# Mutating a minibinder against ribosomal RNA large subunit methyltransferase H

The target was ribosomal RNA large subunit methyltransferase H from *Anaeromyxobacter* sp.

Target sequence: MKVRVVAVGRDRSGLYAPAVEEYAKRLGRYLRFELVEVPEARKLAGTAGAKGEEGATLLAKIGPRERVVVLDERGDELTSVAFAERVRRWMERGQDVALLIGGSDGLAPEVLARADERLAVSRFTLAHRLARLVLVEQLYRAMTILRGEPYHK

Starting binder: RRKLSREEFERAFRRFRRLMYAAARIFGGDNEEFYRELARDFLEEVRKRDPELYRLFAREVEEFLEEFLRRFRRR

The two are predicted to dock like this:
């Protein structure tokens, strides 16, 4: 099973990249993991057209058999233990998983329609660079819970 | 968009603090700019989403950051 985080946008500052890379490296000890960045829309910024462009780019990265999980503030807000149980279920299904993070304007309706699951890291949208750090760290934390390793308290 | 409840904010802030402590254990506290940017990003999203909760809790988040940086600073 492969898990990917597919996120719109870049961390232009570079401040978060070392932390994201470290958690991704740690996560790679448990499962095949990849972080994929796709560009923000250049046309129609802040409009439905910009969301549509970003949505099309995200969906083009997704295989027809992948389980699609979107970050959405209205999704399931899980404790770390409950999220670990969700990850266990993905592993039991043996299906590849793509977790999608939208840009500053959120996810297009067609991306939401494709989603098999919706998760929330909080009841409000986080900046995309913070959201990816949170998500990768939570995935790592979930694996430490499932393997009984000391990290989660 | 509807207003955030106090409970919804507090859950997000607990997760944020947990992330900060976990990062400090792995990376140490020397890169203060990283931790300040995390807090800035968190607060800015709160401010955009619910300016009243921002006014109520911004000082608390900033106090957490300053105490965090003081605690994990290595000399």
């Amino acid at each position: 099973m492969k898990v990917r985080v597919v996120a719109v946008g870049r961390d232009r500052s570079g401040l978060y990249a070392p932390a994201v890379e470290e958690y991704a490296k740690r996560l790679g000890r448990y499962l095949r993991f990849e972080l994929v960045e796709v560009p923000e829309a250049r046309k129609l910024a802040g409009t439905a057209g910009a969301k549509g462009e970003e949505g099309a780019t995200l969906l083009a990265k997704i295989g027809p058999r992948e389980r699609v999980v979107v970050l959405d503030e209205r999704g399931d807000e899980l404790t770390s233990v409950a999220f670990a149980e969700r990850v266990r279920r993905w592993m039991e299904r043996g299906q590849d998983v793509a977790l999608l993070i939208g840009g500053s304007d959120g996810l297009a309706p067609e991306v939401l329609a494709r989603a098999d699951e919706r998760l929330a890291v909080s009841r409000f949208t986080l900046a995309h660079r913070l959201a990816r750090l949170v998500l990768v760290e939570q995935l790592y934390r979930a694996m430490t819970i499932l393997r009984g390793e000391p990290y989660h308290k | 968009r509807r207003k955030l409840s106090r409970e919804e904010f507090e859950r997000a802030f607990r997760r944020f603090r947990r992330l900060m402590y976990a990062a400090a254990r792995i990376f140490g506290g020397d890169n203060e700019e990283f931790y300040r940017e995390l807090a800035r990003d968190f607060l800015e999203e709160v401010r955009k989403r619910d300016p009243e909760l921002y006014r109520l809790f911004a000082r608390e988040v900033e106090e957490f950051l300053e105490e965090f940086l003081r605690r994990f600073r290595r000399r």

All structures here were modeled, and every effect on binding is a prediction rather than a measurement.

## Ala22Ile and Arg49Gln

With Ala22Ile and Arg49Gln, the candidate came out far behind the reference, the starting binder, in the prediction. Binder Ala22 had rested against target Tyr151, while Arg49 formed a salt bridge with target Glu73. The mutations added bulk and removed a charge, but no reliable pose emerged to show which mattered.

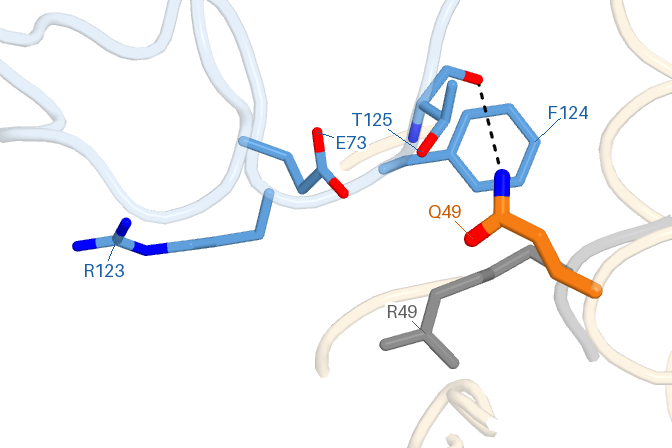
Arg49Gln near target Glu73 and Phe124, with the old side chain gray, the new one orange and target residues blue. Throughout, dashed lines are the polar contacts of just the one model drawn; the text counts only contacts that most of the models share.

## Glu8Ala and Ala23Arg

Glu8Ala with Ala23Arg was expected to hurt binding badly. In the binder's first helix, Glu8 had lain against target Arg123, and Ala23 grazed target Tyr23. Arginine may have been hard to accommodate there, although the candidate could not be placed with confidence.

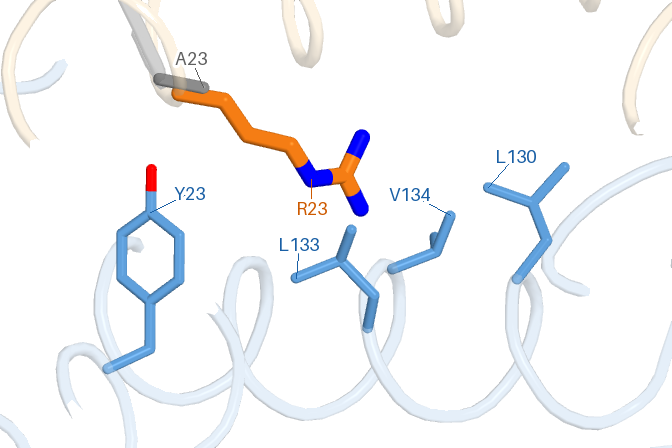
Ala23Arg, overlaid on the reference pose, near target Tyr23, Leu130, Leu133 and Val134.

## Arg15Lys and Phe27Met

Arg15Lys and Phe27Met left predicted binding about level, and the reference stayed. Binder Lys15 traded arginine's hydrogen bonds to the backbone of target Leu78 and Val121 for a salt bridge with Glu77. Binder Met27 kept phenylalanine's contacts with target Ala19 and Glu22 but lost Tyr23, suggesting that an aromatic ring was dispensable here.

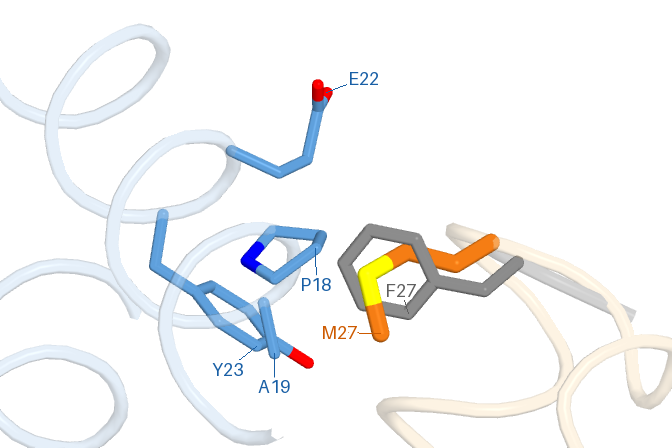
Phe27Met beside target Ala19, Glu22 and Tyr23.

## Arg18Asn and Asp41Glu

The candidate carrying Arg18Asn and Asp41Glu underperformed heavily in silico. Asparagine removed a like-charge pairing with target Arg141, but also most of that contact. In the binder's second helix, Glu41 preserved aspartate's salt bridge to target Arg129 yet lost the hydrogen bond to Tyr16 and the packing on Leu130. The longer acid may have fitted poorly.

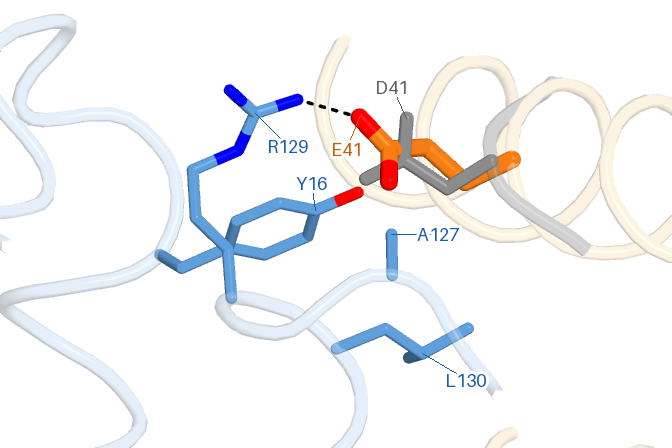
Asp41Glu among target Tyr16, Arg129 and Leu130.

## Leu4Ile and Glu37Arg

Predicted binding was weaker with Leu4Ile and Glu37Arg. In the binder's N-terminal loop, Ile4 still touched target Phe124 but no longer Arg123. Binder Arg37 replaced a salt bridge to target Arg129 with neighboring positive charges, a plausible source of repulsion.

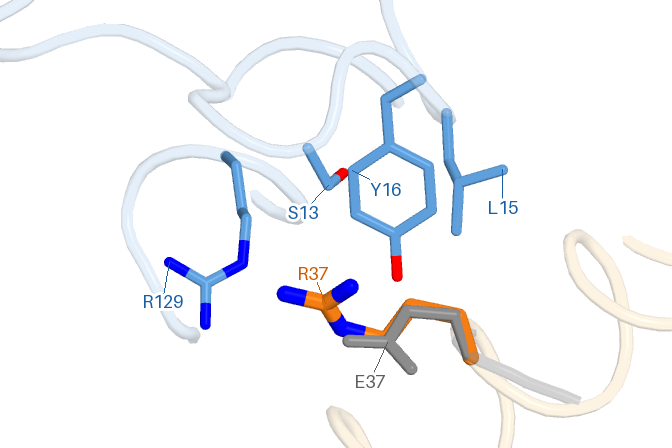
Glu37Arg near target Leu15, Tyr16 and Arg129.

## Ala12Ile and Arg18Glu

Ala12Ile and Arg18Glu produced a large predicted loss. Binder Ile12 met target Phe124 as alanine had, but binder Leu4 lost contact with target Arg123 and Phe124, and Glu8 with Arg123. The bulkier residue may have pushed this end of the binder away. Binder Glu18, despite its complementary charge, only brushed target Arg141.

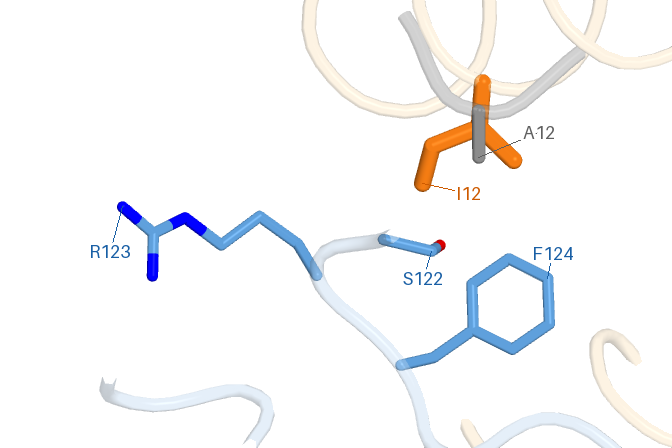
Ala12Ile beside target Ser122, Arg123 and Phe124.

## Glu8Trp and Asp41Leu

Combining Glu8Trp with Asp41Leu put the candidate far behind in the prediction, with no dependable pose. Both mutations removed acids that had faced target arginines, Arg123 and Arg129 respectively. Leucine also could not supply aspartate's hydrogen bond to target Tyr16.

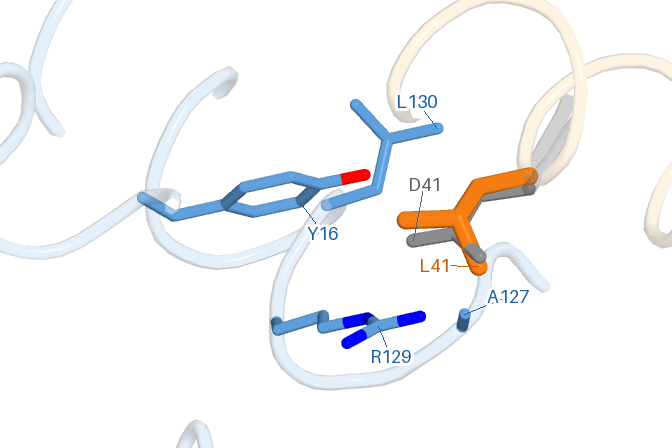
Asp41Leu, overlaid on the reference pose, near target Tyr16, Arg129 and Leu130.

## Arg1Ile and Leu19Tyr

For Arg1Ile with Leu19Tyr, predicted binding was much weaker and the pose uncertain. Binder Arg1 had scarcely touched the target, whereas Leu19 packed against target Leu133 and Glu137. A larger ring with a polar tip may have suited that helical surface poorly.

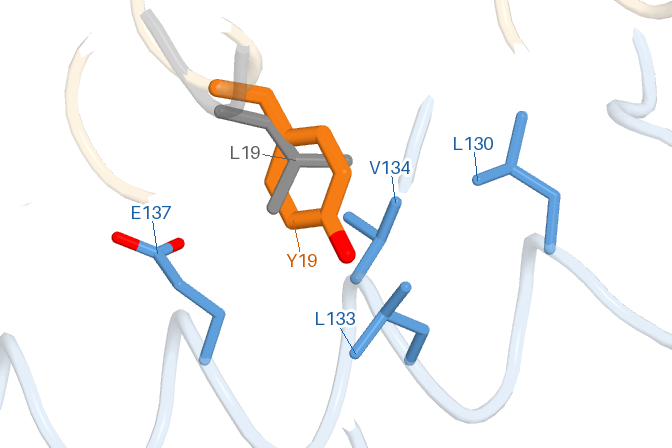
Leu19Tyr near target Leu130, Leu133, Val134 and Glu137.

## Phe34His and Val46Ile

Phe34His and Val46Ile together were expected to hurt severely, and modeling found no convincing pose. Binder Phe34 had covered target Tyr16, Ala19 and Leu133, a largely nonpolar patch probably less suited to histidine. Isoleucine meanwhile added bulk where binder Val46 had met target Phe124.

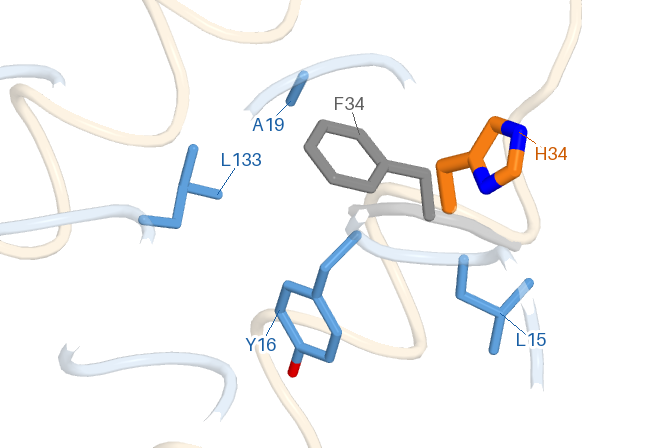
Phe34His among target Leu15, Tyr16, Ala19 and Leu133.

## Leu19Arg and Arg49Lys

A large predicted loss followed Leu19Arg and Arg49Lys, and the binder's placement was unresolved. Lysine conserved the charge that had paired with target Glu73. Arginine brought length and charge where leucine had packed on target Leu133, arguably the more disruptive change.

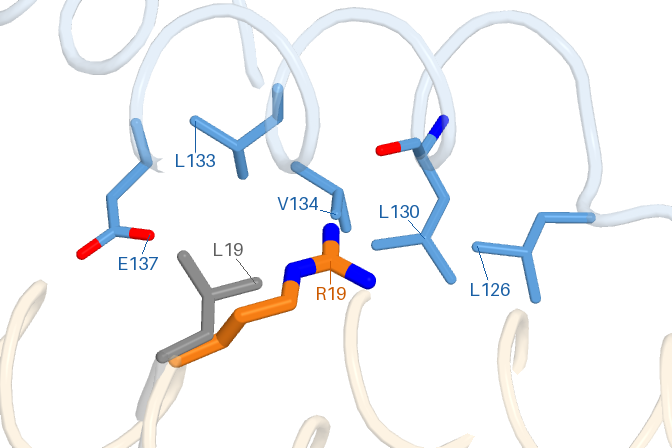
Leu19Arg, overlaid on the reference pose, near target Leu130, Leu133, Val134 and Glu137.

## Arg1Leu and Phe42Met

Arg1Leu with Phe42Met fell far short of the reference in silico. Binder Leu1 made no lasting contact, and Met42 still touched target Phe124. Elsewhere, binder Leu19 lost target Leu133 and binder Glu45 lost target Ala127. Flexible methionine may have supported the interface less well than a rigid ring, though these contacts hardly explained so large a drop.

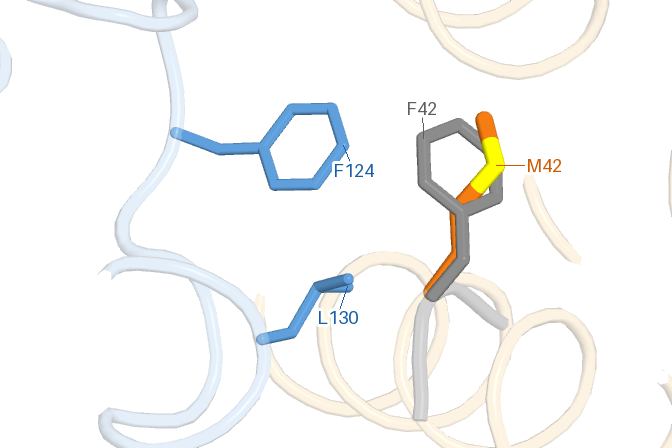
Phe42Met beside target Phe124 and Leu130.

## Phe34Leu and Arg49Lys

Pairing Phe34Leu with Arg49Lys made predicted binding much weaker. Binder Lys49 retained arginine's contacts with target Glu73 and Phe124. Binder Leu34 reached target Tyr16 but no longer Ala19 or Leu133, suggesting that this patch needed phenylalanine's size as well as its hydrophobicity.

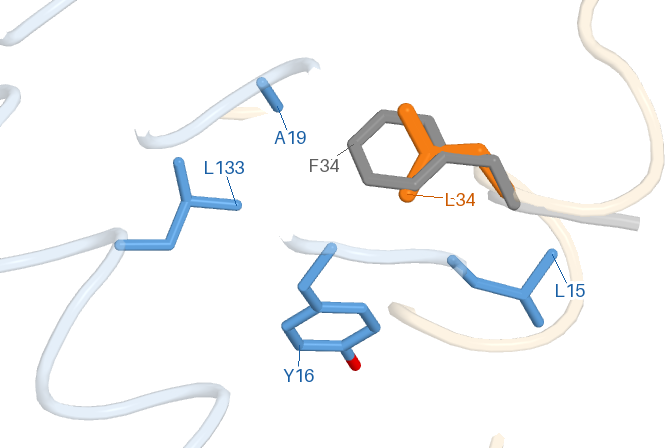
Phe34Leu among target Leu15, Tyr16, Ala19 and Leu133.

## Ala22Gly and Phe27Leu

With Ala22Gly and Phe27Leu, the candidate came out ahead in the prediction and became the reference. Binder Gly22 gave up packing on target Tyr151, while Leu27 kept target Ala19 and Glu22 but released Tyr23. The backbones of binder Gly22 and Ala23 now hydrogen-bonded to target Tyr23, and that of binder Arg18 to target Arg141. Smaller side chains may have let the helix settle closer, although neither mutation was tested alone.

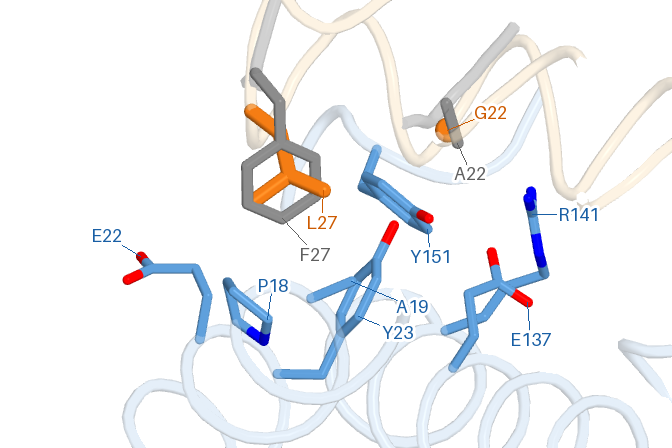
Phe27Leu and Ala22Gly near target Ala19, Glu22, Tyr23, Arg141 and Tyr151.

## Leu27Gln and Phe34His

Leu27Gln and Phe34His underperformed the new reference by a wide margin in silico, yielding no trustworthy pose. Binder Leu27 had packed on target Ala19 and Glu22, and Phe34 on target Leu15, Tyr16, Ala19 and Leu133. Making both more polar probably weakened this shared nonpolar contact.

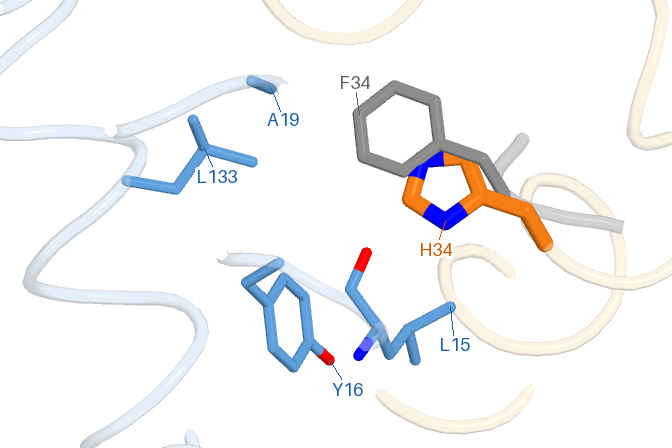
Phe34His near target Leu15, Tyr16, Ala19 and Leu133.

## Arg18Lys and Arg49Glu

Arg18Lys with Arg49Glu gave a predicted loss. Binder Lys18 maintained the backbone hydrogen bond to target Arg141. Binder Glu49 still touched target Phe124, but charge reversal removed the salt bridge to Glu73. That may have contributed, as may the lost packing of binder Leu19 on target Leu133.

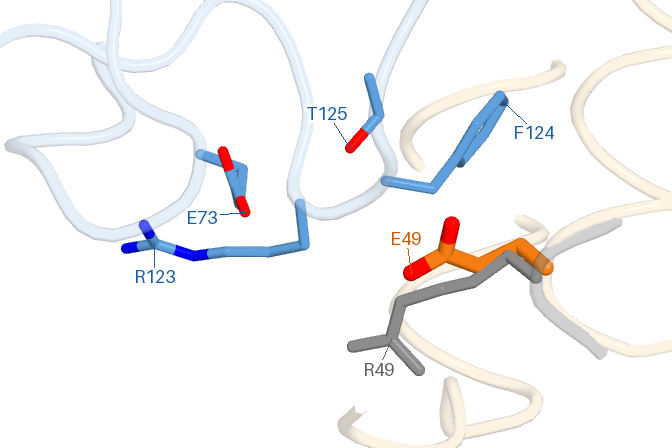
Arg49Glu near target Glu73 and Phe124.

## Arg18Asp and Glu45Ser

Carrying Arg18Asp and Glu45Ser, the candidate outperformed the reference in silico and replaced it. Binder Asp18 kept the backbone hydrogen bond to target Arg141. Binder Ser45 preserved glutamate's packing on target Phe124 and Leu126 and its hydrogen bond to the Ala127 backbone. Binder Arg15 gained contact with target Gln138, and binder Asp41 with target Ala127.

Compact serine may have allowed a closer fit. An acid near target Arg141 also seemed reasonable, but Arg18Glu had been part of a large predicted loss, so charge alone was an insufficient explanation.

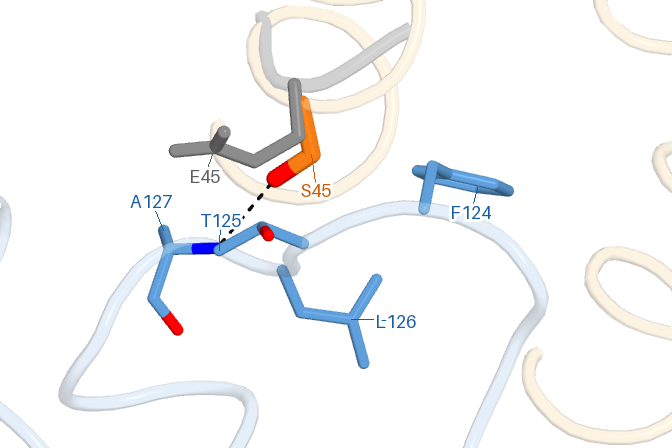
Glu45Ser beside target Phe124, Thr125, Leu126 and Ala127.

## Ala23Val and Arg25Glu

Ala23Val and Arg25Glu made little predicted difference and were not kept. Binder Val23 added packing on target Tyr23, while Glu25 exchanged arginine's contacts with target Tyr151 for a salt bridge to Lys153. Binder Glu37 and Leu38 lost their backbone hydrogen bonds to target Tyr16, perhaps offsetting the additions.

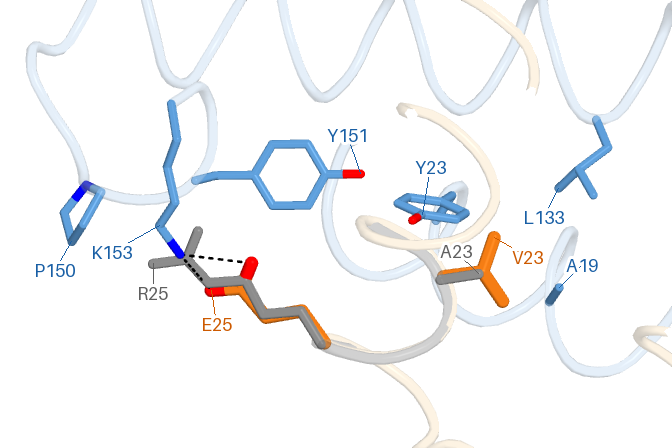
Ala23Val and Arg25Glu near target Tyr23, Tyr151 and Lys153.

## Leu4Ala and Asp41Asn

Leu4Ala together with Asp41Asn was expected to hurt. Binder Ala4 kept target Phe124 but lost Arg123. Binder Asn41 still hydrogen-bonded to target Tyr16 but, being neutral, forfeited the salt bridge to Arg129. Together with the glutamate and leucine candidates, this suggested that both length and charge mattered at position 41.

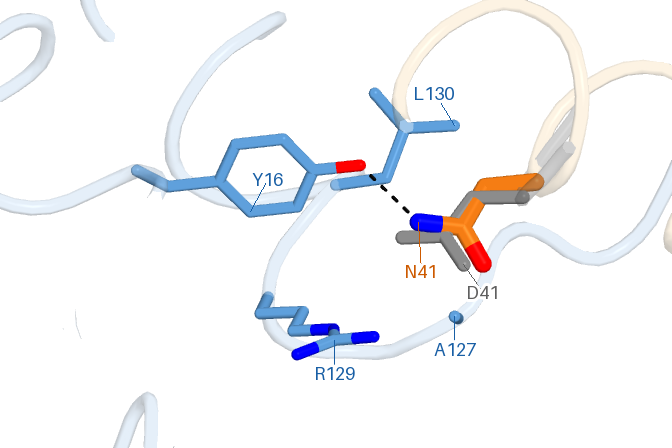
Asp41Asn among target Tyr16, Ala127, Arg129 and Leu130.

## What this target wants from a binder

The best design carried Arg18Asp, Ala22Gly, Phe27Leu and Glu45Ser. It outperformed the starting binder in silico, with a confidently modeled interface.

Final binder: RRKLSREEFERAFRRFRDLMYGAARILGGDNEEFYRELARDFLESVRKRDPELYRLFAREVEEFLEEFLRRFRRR

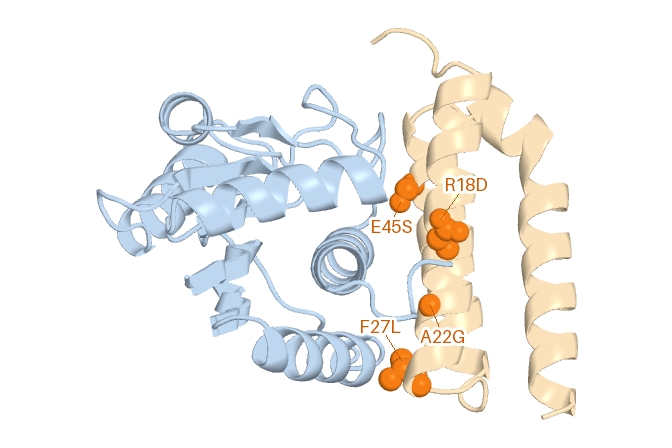
The final complex, with the target pale blue, the binder pale orange and the mutated side chains as orange spheres.

Because mutations came in pairs, preferences at single positions remained inferences. The predictions favored a nonpolar core, with binder Leu19 on target Leu133, Leu27 on target Ala19, and Phe34 spanning target Leu15, Tyr16, Ala19 and Leu133. They also favored keeping binder Leu4, Ala12, Phe42, Val46 and Arg49 around target Phe124.

Among polar contacts, the predictions favored acids at binder positions 37 and 41 facing target Arg129, with Asp41 also bonding to target Tyr16. Compact residues suited binder positions 18, 22 and 45, where hydrogen bonds involving backbone atoms reached target Arg141, Tyr23 and Ala127, respectively.

The changes to avoid, on these predictions, were extra bulk at binder positions 12, 19 and 22, a smaller or more polar residue at 34, and loss of the negative charges facing target Arg129.